# Substitutions in a minibinder against a Paenibacillus carrier domain

The target was a carrier domain-containing protein from Paenibacillus.

Target sequence: MNQTAMEAVIIEHVKQILPQQIEIEPTTKLLETGIDSMSFIRLVVLLEEAFNIVIEDEEILLENFTSVETIRNLIQKCLDSKQ

Starting binder sequence: SEIERLRAEVEGLEGASSETDLRMAKESRVRIIKAARKFVRRATTPLPGLRAAGASEAEIRRAERELEPEIAQIGDLLYRILATIDRIEAELAA

Predicted complex (target, then binder):
């Protein structure tokens, strides 16, 4: 899956957990959108199902979820280690 | 219960300010994150099985709602431990 398609899937899932409807770009800083800590965990679980990956507990850090771009990088890392 | 044990950990750390306490708080954060993922997975895992068994959308939404109190409790603990870590780090840096 290319980066643009991956980002589109991520954006779709981010919109599901947001407290309000806002436009999401790959560089949008998600912490500024009002998303809380538990919403990040819900997002992690959703993304694990969508991409059939497991994100390690140590990787569930706020800096890995600052934007759609950052999330895509983490997912790609998980996919690369899985093959 | 697991939530009660995690609550006791967080409560014990909210008044703390040592470097040892910071290490313990970071370890507690890992445990809280593990629990949060487990409860979220429990809330979402039965849904495909319920749907395949013929459960209505109302039944599915009800199953989701039954786990919301636990999810809210663990979310509160996650917020509190993150705030505690930030506070201790700021105090040690001063």
């Amino acid at each position: 899956m290319n980066q643009t398609a991956m980002e589109a899937v991520i954006i779709e899932h981010v919109k599901q957990i947001l407290p309000q409807q806002i436009e999401i770009e790959p560089t949008t800083k998600l912490l500024e959108t009002g998303i809380d800590s538990m919403s990040f965990i819900r997002l992690v679980v959703l993304l694990e199902e969508a991409f059939n990956i497991v994100i390690e507990d140590e990787e569930i850090l706020l800096e890995n979820f600052t934007s759609v771009e950052t999330i895509r990088n983490l997912i790609q890392k998980c996919l690369d280690s899985k093959q | 219960s697991e939530i009660e044990r995690l609550r006791a950990e967080v409560e014990g750390l909210e008044g703390a300010s040592s470097e040892t306490d910071l290490r313990m708080a970071k370890e507690s954060r890992v445990r809280i994150i593990k629990a949060a993922r487990k409860f979220v997975r429990r809330a979402t895992t039965p849904l495909p099985g319920l749907r395949a068994a013929g459960a209505s959308e109302a039944e599915i939404r009800r199953a989701e709602r039954e786990l919301e109190p636990e999810i809210a409790q663990i979310g509160d603990l996650l917020y509190r431990i993150l705030a505690t870590i930030d506070r201790i780090e700021a105090e040690l840096a001063a």

Nothing here was measured: every structure and outcome is a computed prediction.

## Trial 1: Ile33Ala, Ala36Trp, Val40Met

With Ile33Ala, Ala36Trp and Val40Met in the binder's second helix, predicted affinity was lower than for the start, which remained the working design. Ile33 had rested on target Ile60, Ala36 on target Met38 and Ile41, and Val40 on target Arg42 and Val45. The variant could not be placed reliably. Resizing these side chains may have spoiled a close, largely nonpolar fit, though none could be blamed alone.

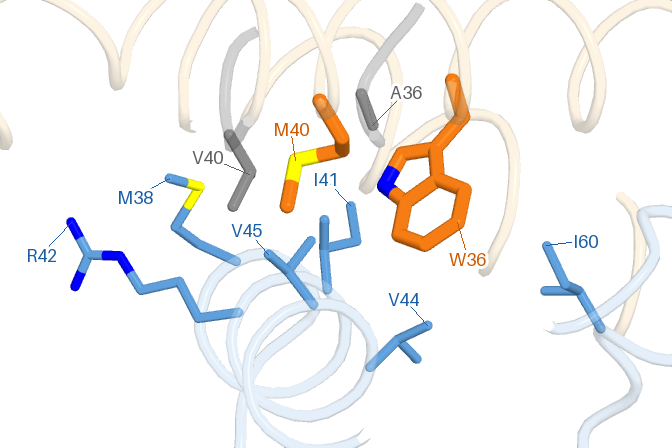
Val40Met and Ala36Trp near target Met38, Ile41, Arg42 and Val45, with old side chains gray, new ones orange and target residues blue. Dashes in these pictures mark polar contacts in a single prediction; some don't hold up in repeat predictions, and the text doesn't count them.

## Trial 2: Lys34Ser, Arg37Gly

The modelled interface deteriorated with Lys34Ser and Arg37Gly. Lys34 had leaned on target Asp57, while Arg37 had formed salt bridges with target Glu48 and Asp57, hydrogen-bonded to the target's Ile55 backbone and touched its Ile60. Removing two positive charges from this acidic patch may explain why no dependable binding mode emerged.

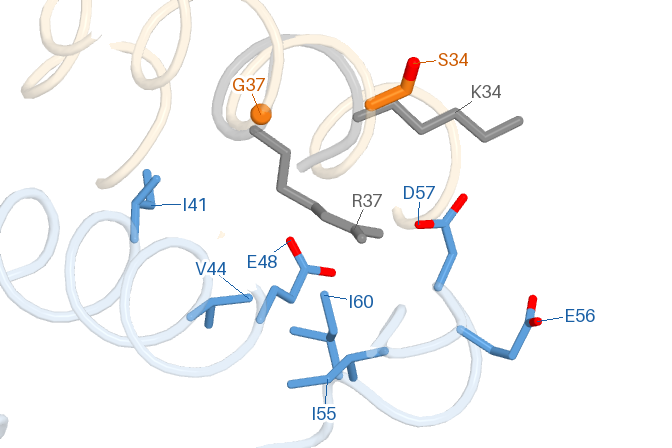
Arg37Gly and Lys34Ser beside target Glu48, Ile55, Asp57 and Ile60.

## Trial 3: Arg37Glu

Arg37Glu alone gave lower predicted affinity and left the binder's placement uncertain. In the original arrangement, glutamate would have faced target Glu48 and Asp57, probably turning attraction into repulsion.

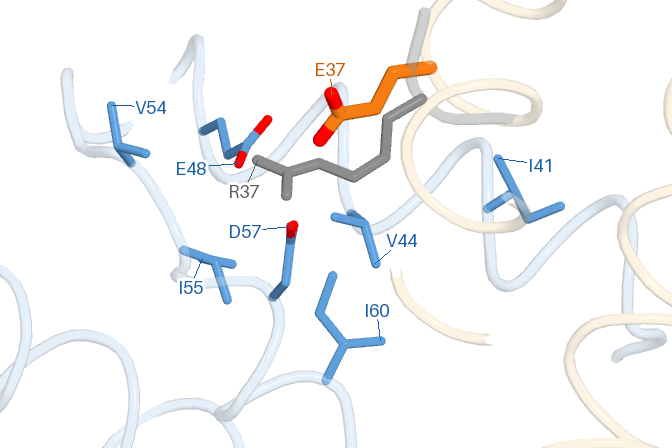
Arg37Glu with target Glu48, Ile55 and Asp57.

## Trial 4: Arg37His, Val40Ala, Arg41Met

When Arg37His, Val40Ala and Arg41Met were combined, the modelled interface deteriorated, and no convincing complex formed. Arg41 had lain against target Val45 and, like Arg37, paired with target Glu48. Methionine is uncharged and histidine mostly so, while alanine offers less packing surface than valine. Any of these losses could have contributed.

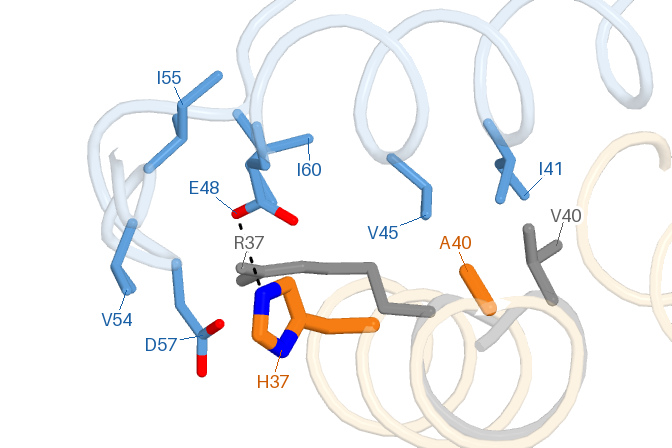
Arg37His and Val40Ala near target Val45, Glu48 and Asp57.

## Trial 5: Ala36Tyr

Tried by itself, Ala36Tyr gave lower predicted affinity. The alanine's methyl group had nestled against target Met38 and Ile41, whereas the tyrosine variant had no trustworthy placement. Together with the tryptophan in trial 1, this suggested too little room for an aromatic ring.

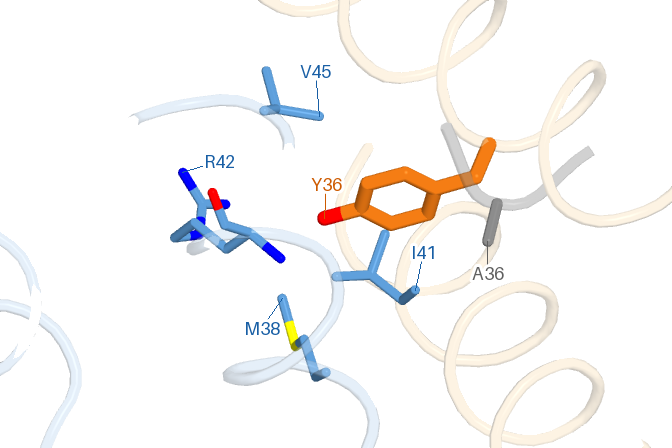
Ala36Tyr beside target Met38 and Ile41.

## Trial 6: Pro48Arg, Tyr79Asp

With Pro48Arg in helix 2 and Tyr79Asp in helix 3, the modelled interface improved greatly, and this became the working design. Neither old residue had touched the target consistently. Now Arg48 formed a salt bridge with target Glu49, and Asp79 hydrogen-bonded to target Ser37. Removing proline may also have steadied the helix, but these effects were not separated.

Elsewhere, target Arg42 gained a salt bridge with binder Glu64 and a like-charged neighbour in binder Arg61, while binder Ile71 slipped off target Met38.

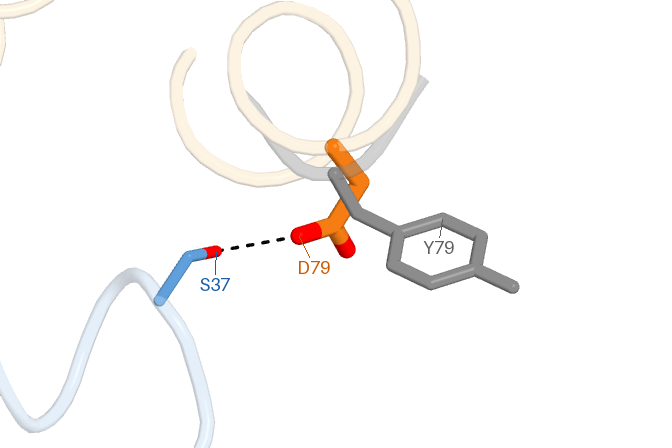
Tyr79Asp with target Ser37.

## Trial 7: Arg37Lys

Predicted affinity was higher with Arg37Lys, which was carried forward. Lysine preserved the bridges to target Glu48 and Asp57 and the contacts with target Ile55 and Ile60. It also lay against target Val45, and binder Ile33 reached target Asp57. A slimmer positive side chain may simply have fitted this site better.

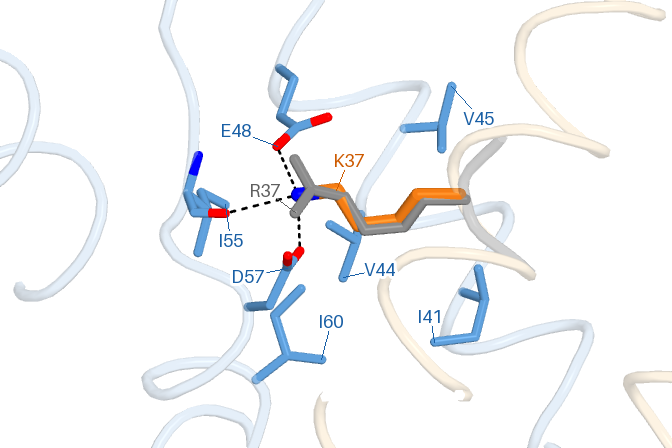
Arg37Lys among target Val45, Glu48, Ile55, Asp57 and Ile60.

## Trial 8: Arg48Tyr, Leu78Tyr

Arg48Tyr and Leu78Tyr made the modelled interface deteriorate sharply. Tyr48 only grazed target Glu49, giving up the salt bridge. Leu78 in helix 3 had touched target Ser37 and Ile41, but Tyr78 kept only Ser37. Binder Glu64 lost its bridge to target Arg42, and binder Ile71 replaced Ile74 against target Met38. A rigid ring at 78 may have displaced helix 3, although it was not tested alone.

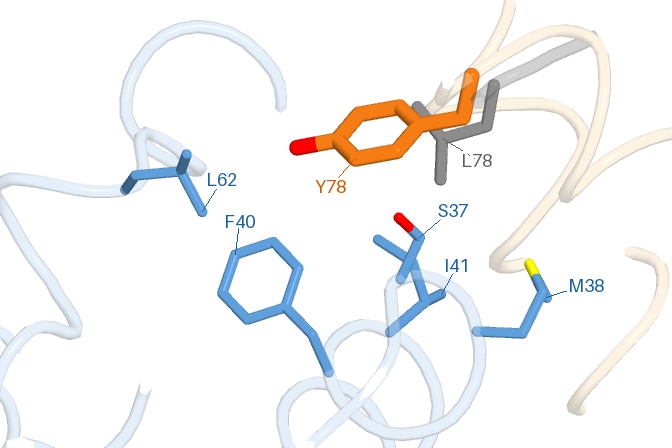
Leu78Tyr near target Ser37, Met38 and Ile41.

## Trial 9: Thr44Phe, Arg61Asp, Asp79Ser

Thr44Phe, Arg61Asp and Asp79Ser together left predicted affinity lower. Thr44 in helix 2 had skimmed target Val45 and Glu49, while Phe44 leaned on target Arg42. Asp61 removed a like charge near that arginine but made no lasting contact, and Ser79 still hydrogen-bonded to target Ser37. Binder Arg41 left target Val45, and binder Ile71 regained target Met38. These mixed changes offered no clear explanation.

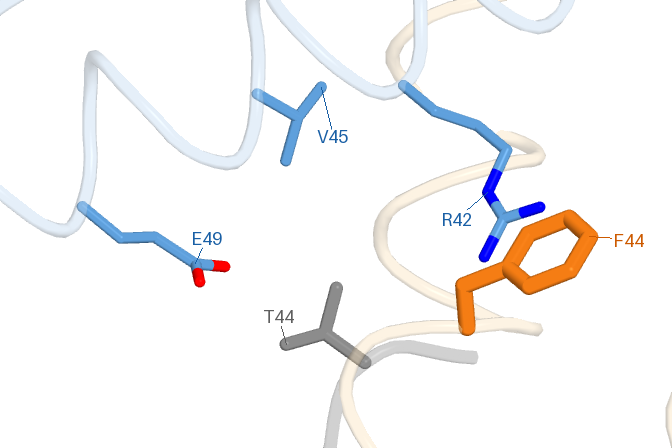
Thr44Phe with target Arg42, Val45 and Glu49.

## Trial 10: Val30His

The single substitution Val30His in helix 2 gave much lower predicted affinity. Valine had rested against target Glu58; histidine instead touched and hydrogen-bonded to target Asp57. Meanwhile, binder Lys34 lost its contact with that aspartate, and binder Glu64 its bridge to target Arg42. The new hydrogen bond apparently did not repay the disturbance caused by the larger ring.

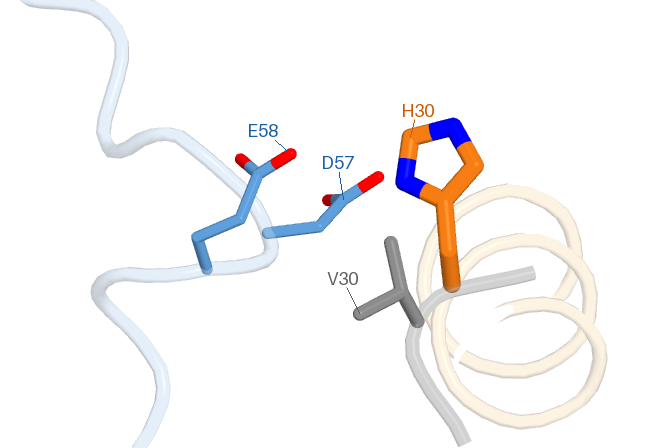
Val30His beside target Asp57 and Glu58.

## Trial 11: Thr44Asn, Arg51Lys

After Thr44Asn and Arg51Lys, predicted affinity was essentially unchanged, and neither was kept. Asparagine brushed target Val45 and Glu49 as threonine had, and Lys51 lost only a marginal contact with target Gln16. Similar chemistry at loosely engaged positions seemed to matter little.

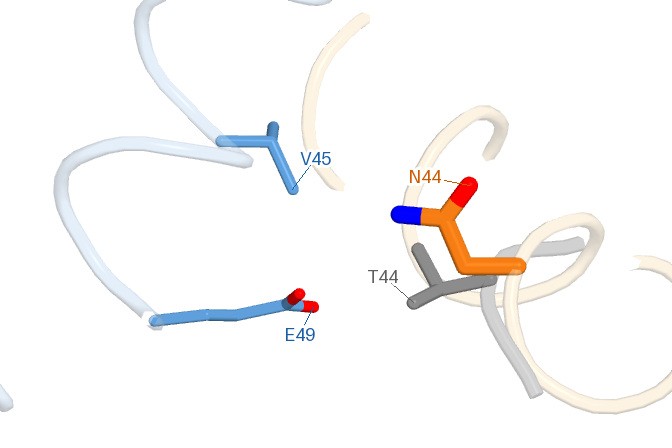
Thr44Asn near target Val45 and Glu49.

## Trial 12: Arg31Lys, Ala83Gln

Arg31Lys in helix 2 and Ala83Gln in helix 3 left the modelled interface about as good as before and were not adopted. Neither position held a steady contact with the target, before or after.

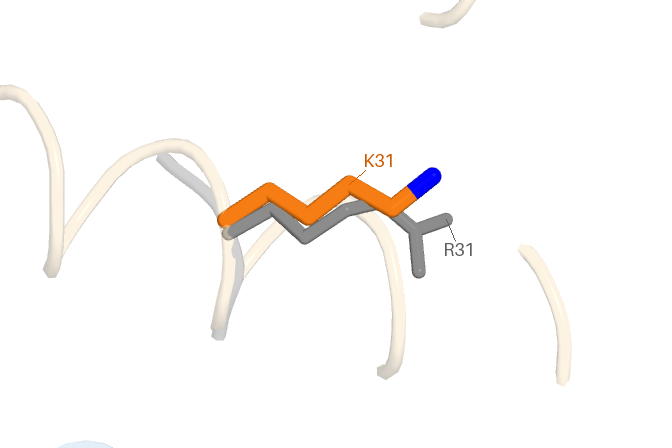
Arg31Lys, with no target residue near enough to draw.

## Trial 13: Glu64Asp, Ile74Gly

With Glu64Asp and Ile74Gly in helix 3, the modelled interface deteriorated. Aspartate kept the charge but, one carbon shorter, no longer bridged to target Arg42. Glycine removed the side chain that had covered target Met38, and binder Ala36 lost that methionine too, although binder Ile71 moved onto it. Shorter reach, lost packing and glycine's flexibility were all plausible causes.

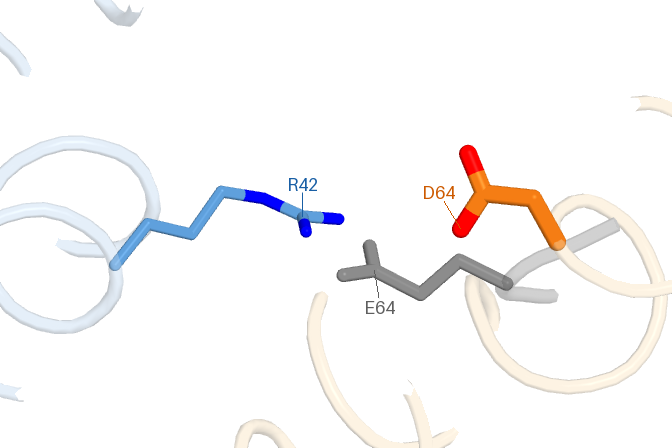
Glu64Asp with target Arg42.

## Trial 14: Thr44Leu, Ile71Arg, Leu82Gln

Thr44Leu, Ile71Arg and Leu82Gln gave higher predicted affinity, and all three entered the working design. Where Ile71 had only skimmed the target, Arg71 bridged to target Asp36, lay along its Met38 and hydrogen-bonded to its Ser39. Arginine suits such mixed surfaces, having a nonpolar stem and a charged tip. Gln82 traded leucine's faint contact with target Ser37 for packing against target Leu62, while Leu44 stayed loosely engaged.

Binder Arg29 gained a hydrogen bond to the target's Ile60 backbone and binder Phe39 met target Met38, although binder Lys34, Lys37 and Arg41 each lost some packing. No single substitution could be credited.

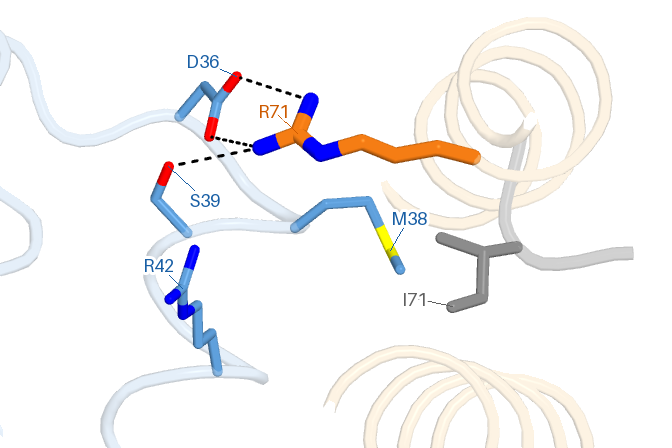
Ile71Arg among target Asp36, Met38, Ser39 and Arg42.

## Trial 15: Arg29Leu, Lys37Glu, Arg71Val

Under Arg29Leu, Lys37Glu and Arg71Val, the modelled interface deteriorated severely, and the binder sat differently. Leu29 lost the hydrogen bond to target Ile60. Glu37 left target Glu48 and Asp57 for target Leu61 and Leu62, and Val71 touched target Ser37, Met38 and Ile41 without arginine's polar bonds. The shift was consistent with the repulsion inferred in trial 3, though all three lost cations may have mattered.

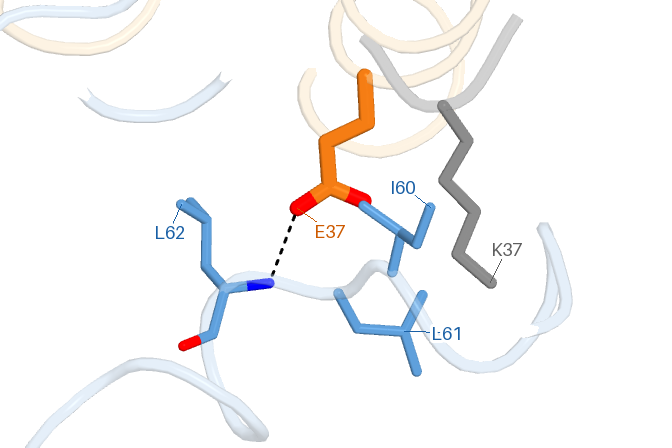
Lys37Glu near target Ile60, Leu61 and Leu62, with the old binder laid onto the new pose.

## Trial 16: Arg48Asn

Arg48Asn left predicted affinity about the same, so arginine stayed. The salt bridge to target Glu49 vanished with nothing in its place, suggesting that it was dispensable here. The gain in trial 6 may therefore have owed more to Tyr79Asp or to removing proline.

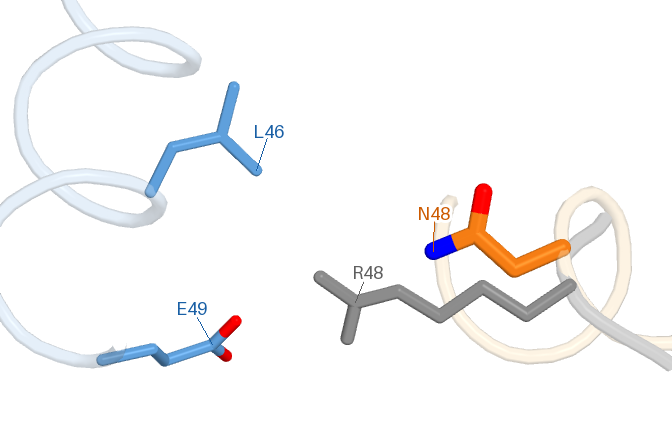
Arg48Asn beside target Leu46 and Glu49.

## Trial 17: Gly75Asn

With Gly75Asn in helix 3, predicted affinity held roughly steady, and glycine was retained. Glycine had scarcely reached target Ser37 and Met38. Asparagine hydrogen-bonded to both backbones and pressed against target Asp36 and Met38, and binder Leu78 also reached that methionine. The added contacts did not explain the flat result; perhaps the cost of stripping water from the amide offset them.

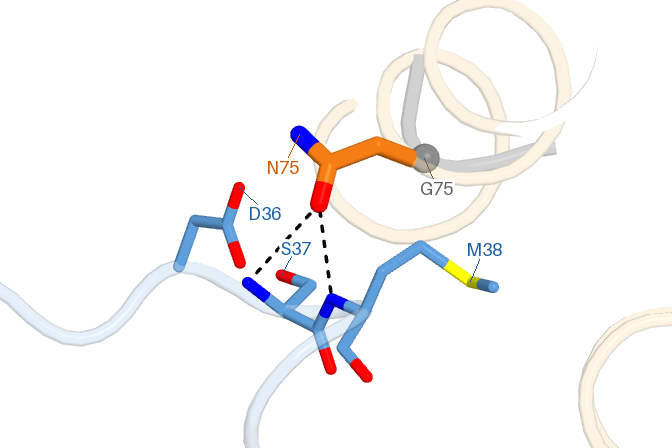
Gly75Asn with target Asp36, Ser37 and Met38.

## The best design and what this target wants

The best design came from trial 14 and had much higher predicted affinity than the start. It carried Arg37Lys, Thr44Leu, Pro48Arg, Ile71Arg, Tyr79Asp and Leu82Gln.

Final sequence: SEIERLRAEVEGLEGASSETDLRMAKESRVRIIKAAKKFVRRALTPLRGLRAAGASEAEIRRAERELEPERAQIGDLLDRIQATIDRIEAELAA

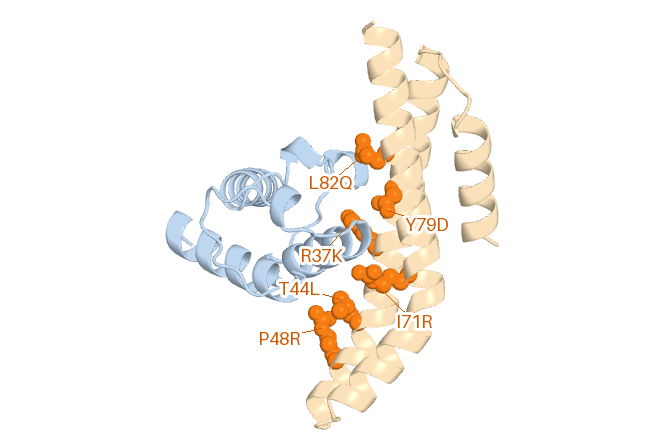
The whole final complex, with the target pale blue, the binder pale orange and side chains that differ from the start as orange spheres.

The predictions favored a positive charge at binder position 37, lysine over arginine, to meet target Glu48, Asp57 and the Ile55 backbone, with binder Lys34 and Arg41 bridging to the same acids. They also favored close nonpolar packing over target Met38, Ile41, Val45 and Ile60, supplied by binder Ile33, a small Ala36, Phe39, Val40, Ile74 and Leu78. On helix 3, the preferred design offered Arg71 to target Asp36 and Ser39, Asp79 to target Ser37 and Gln82 to target Leu62, although each arrived with other substitutions.

The predictions disfavored glutamate at binder position 37, an aromatic ring at 36 and histidine at 30, as well as combinations containing a neutral residue at 37, glycine at 74 or tyrosine at 78. Binder positions 31, 51 and 83 tolerated the changes tried, and neither the salt bridge at 48 nor extra hydrogen bonds at 75 made much difference to predicted affinity.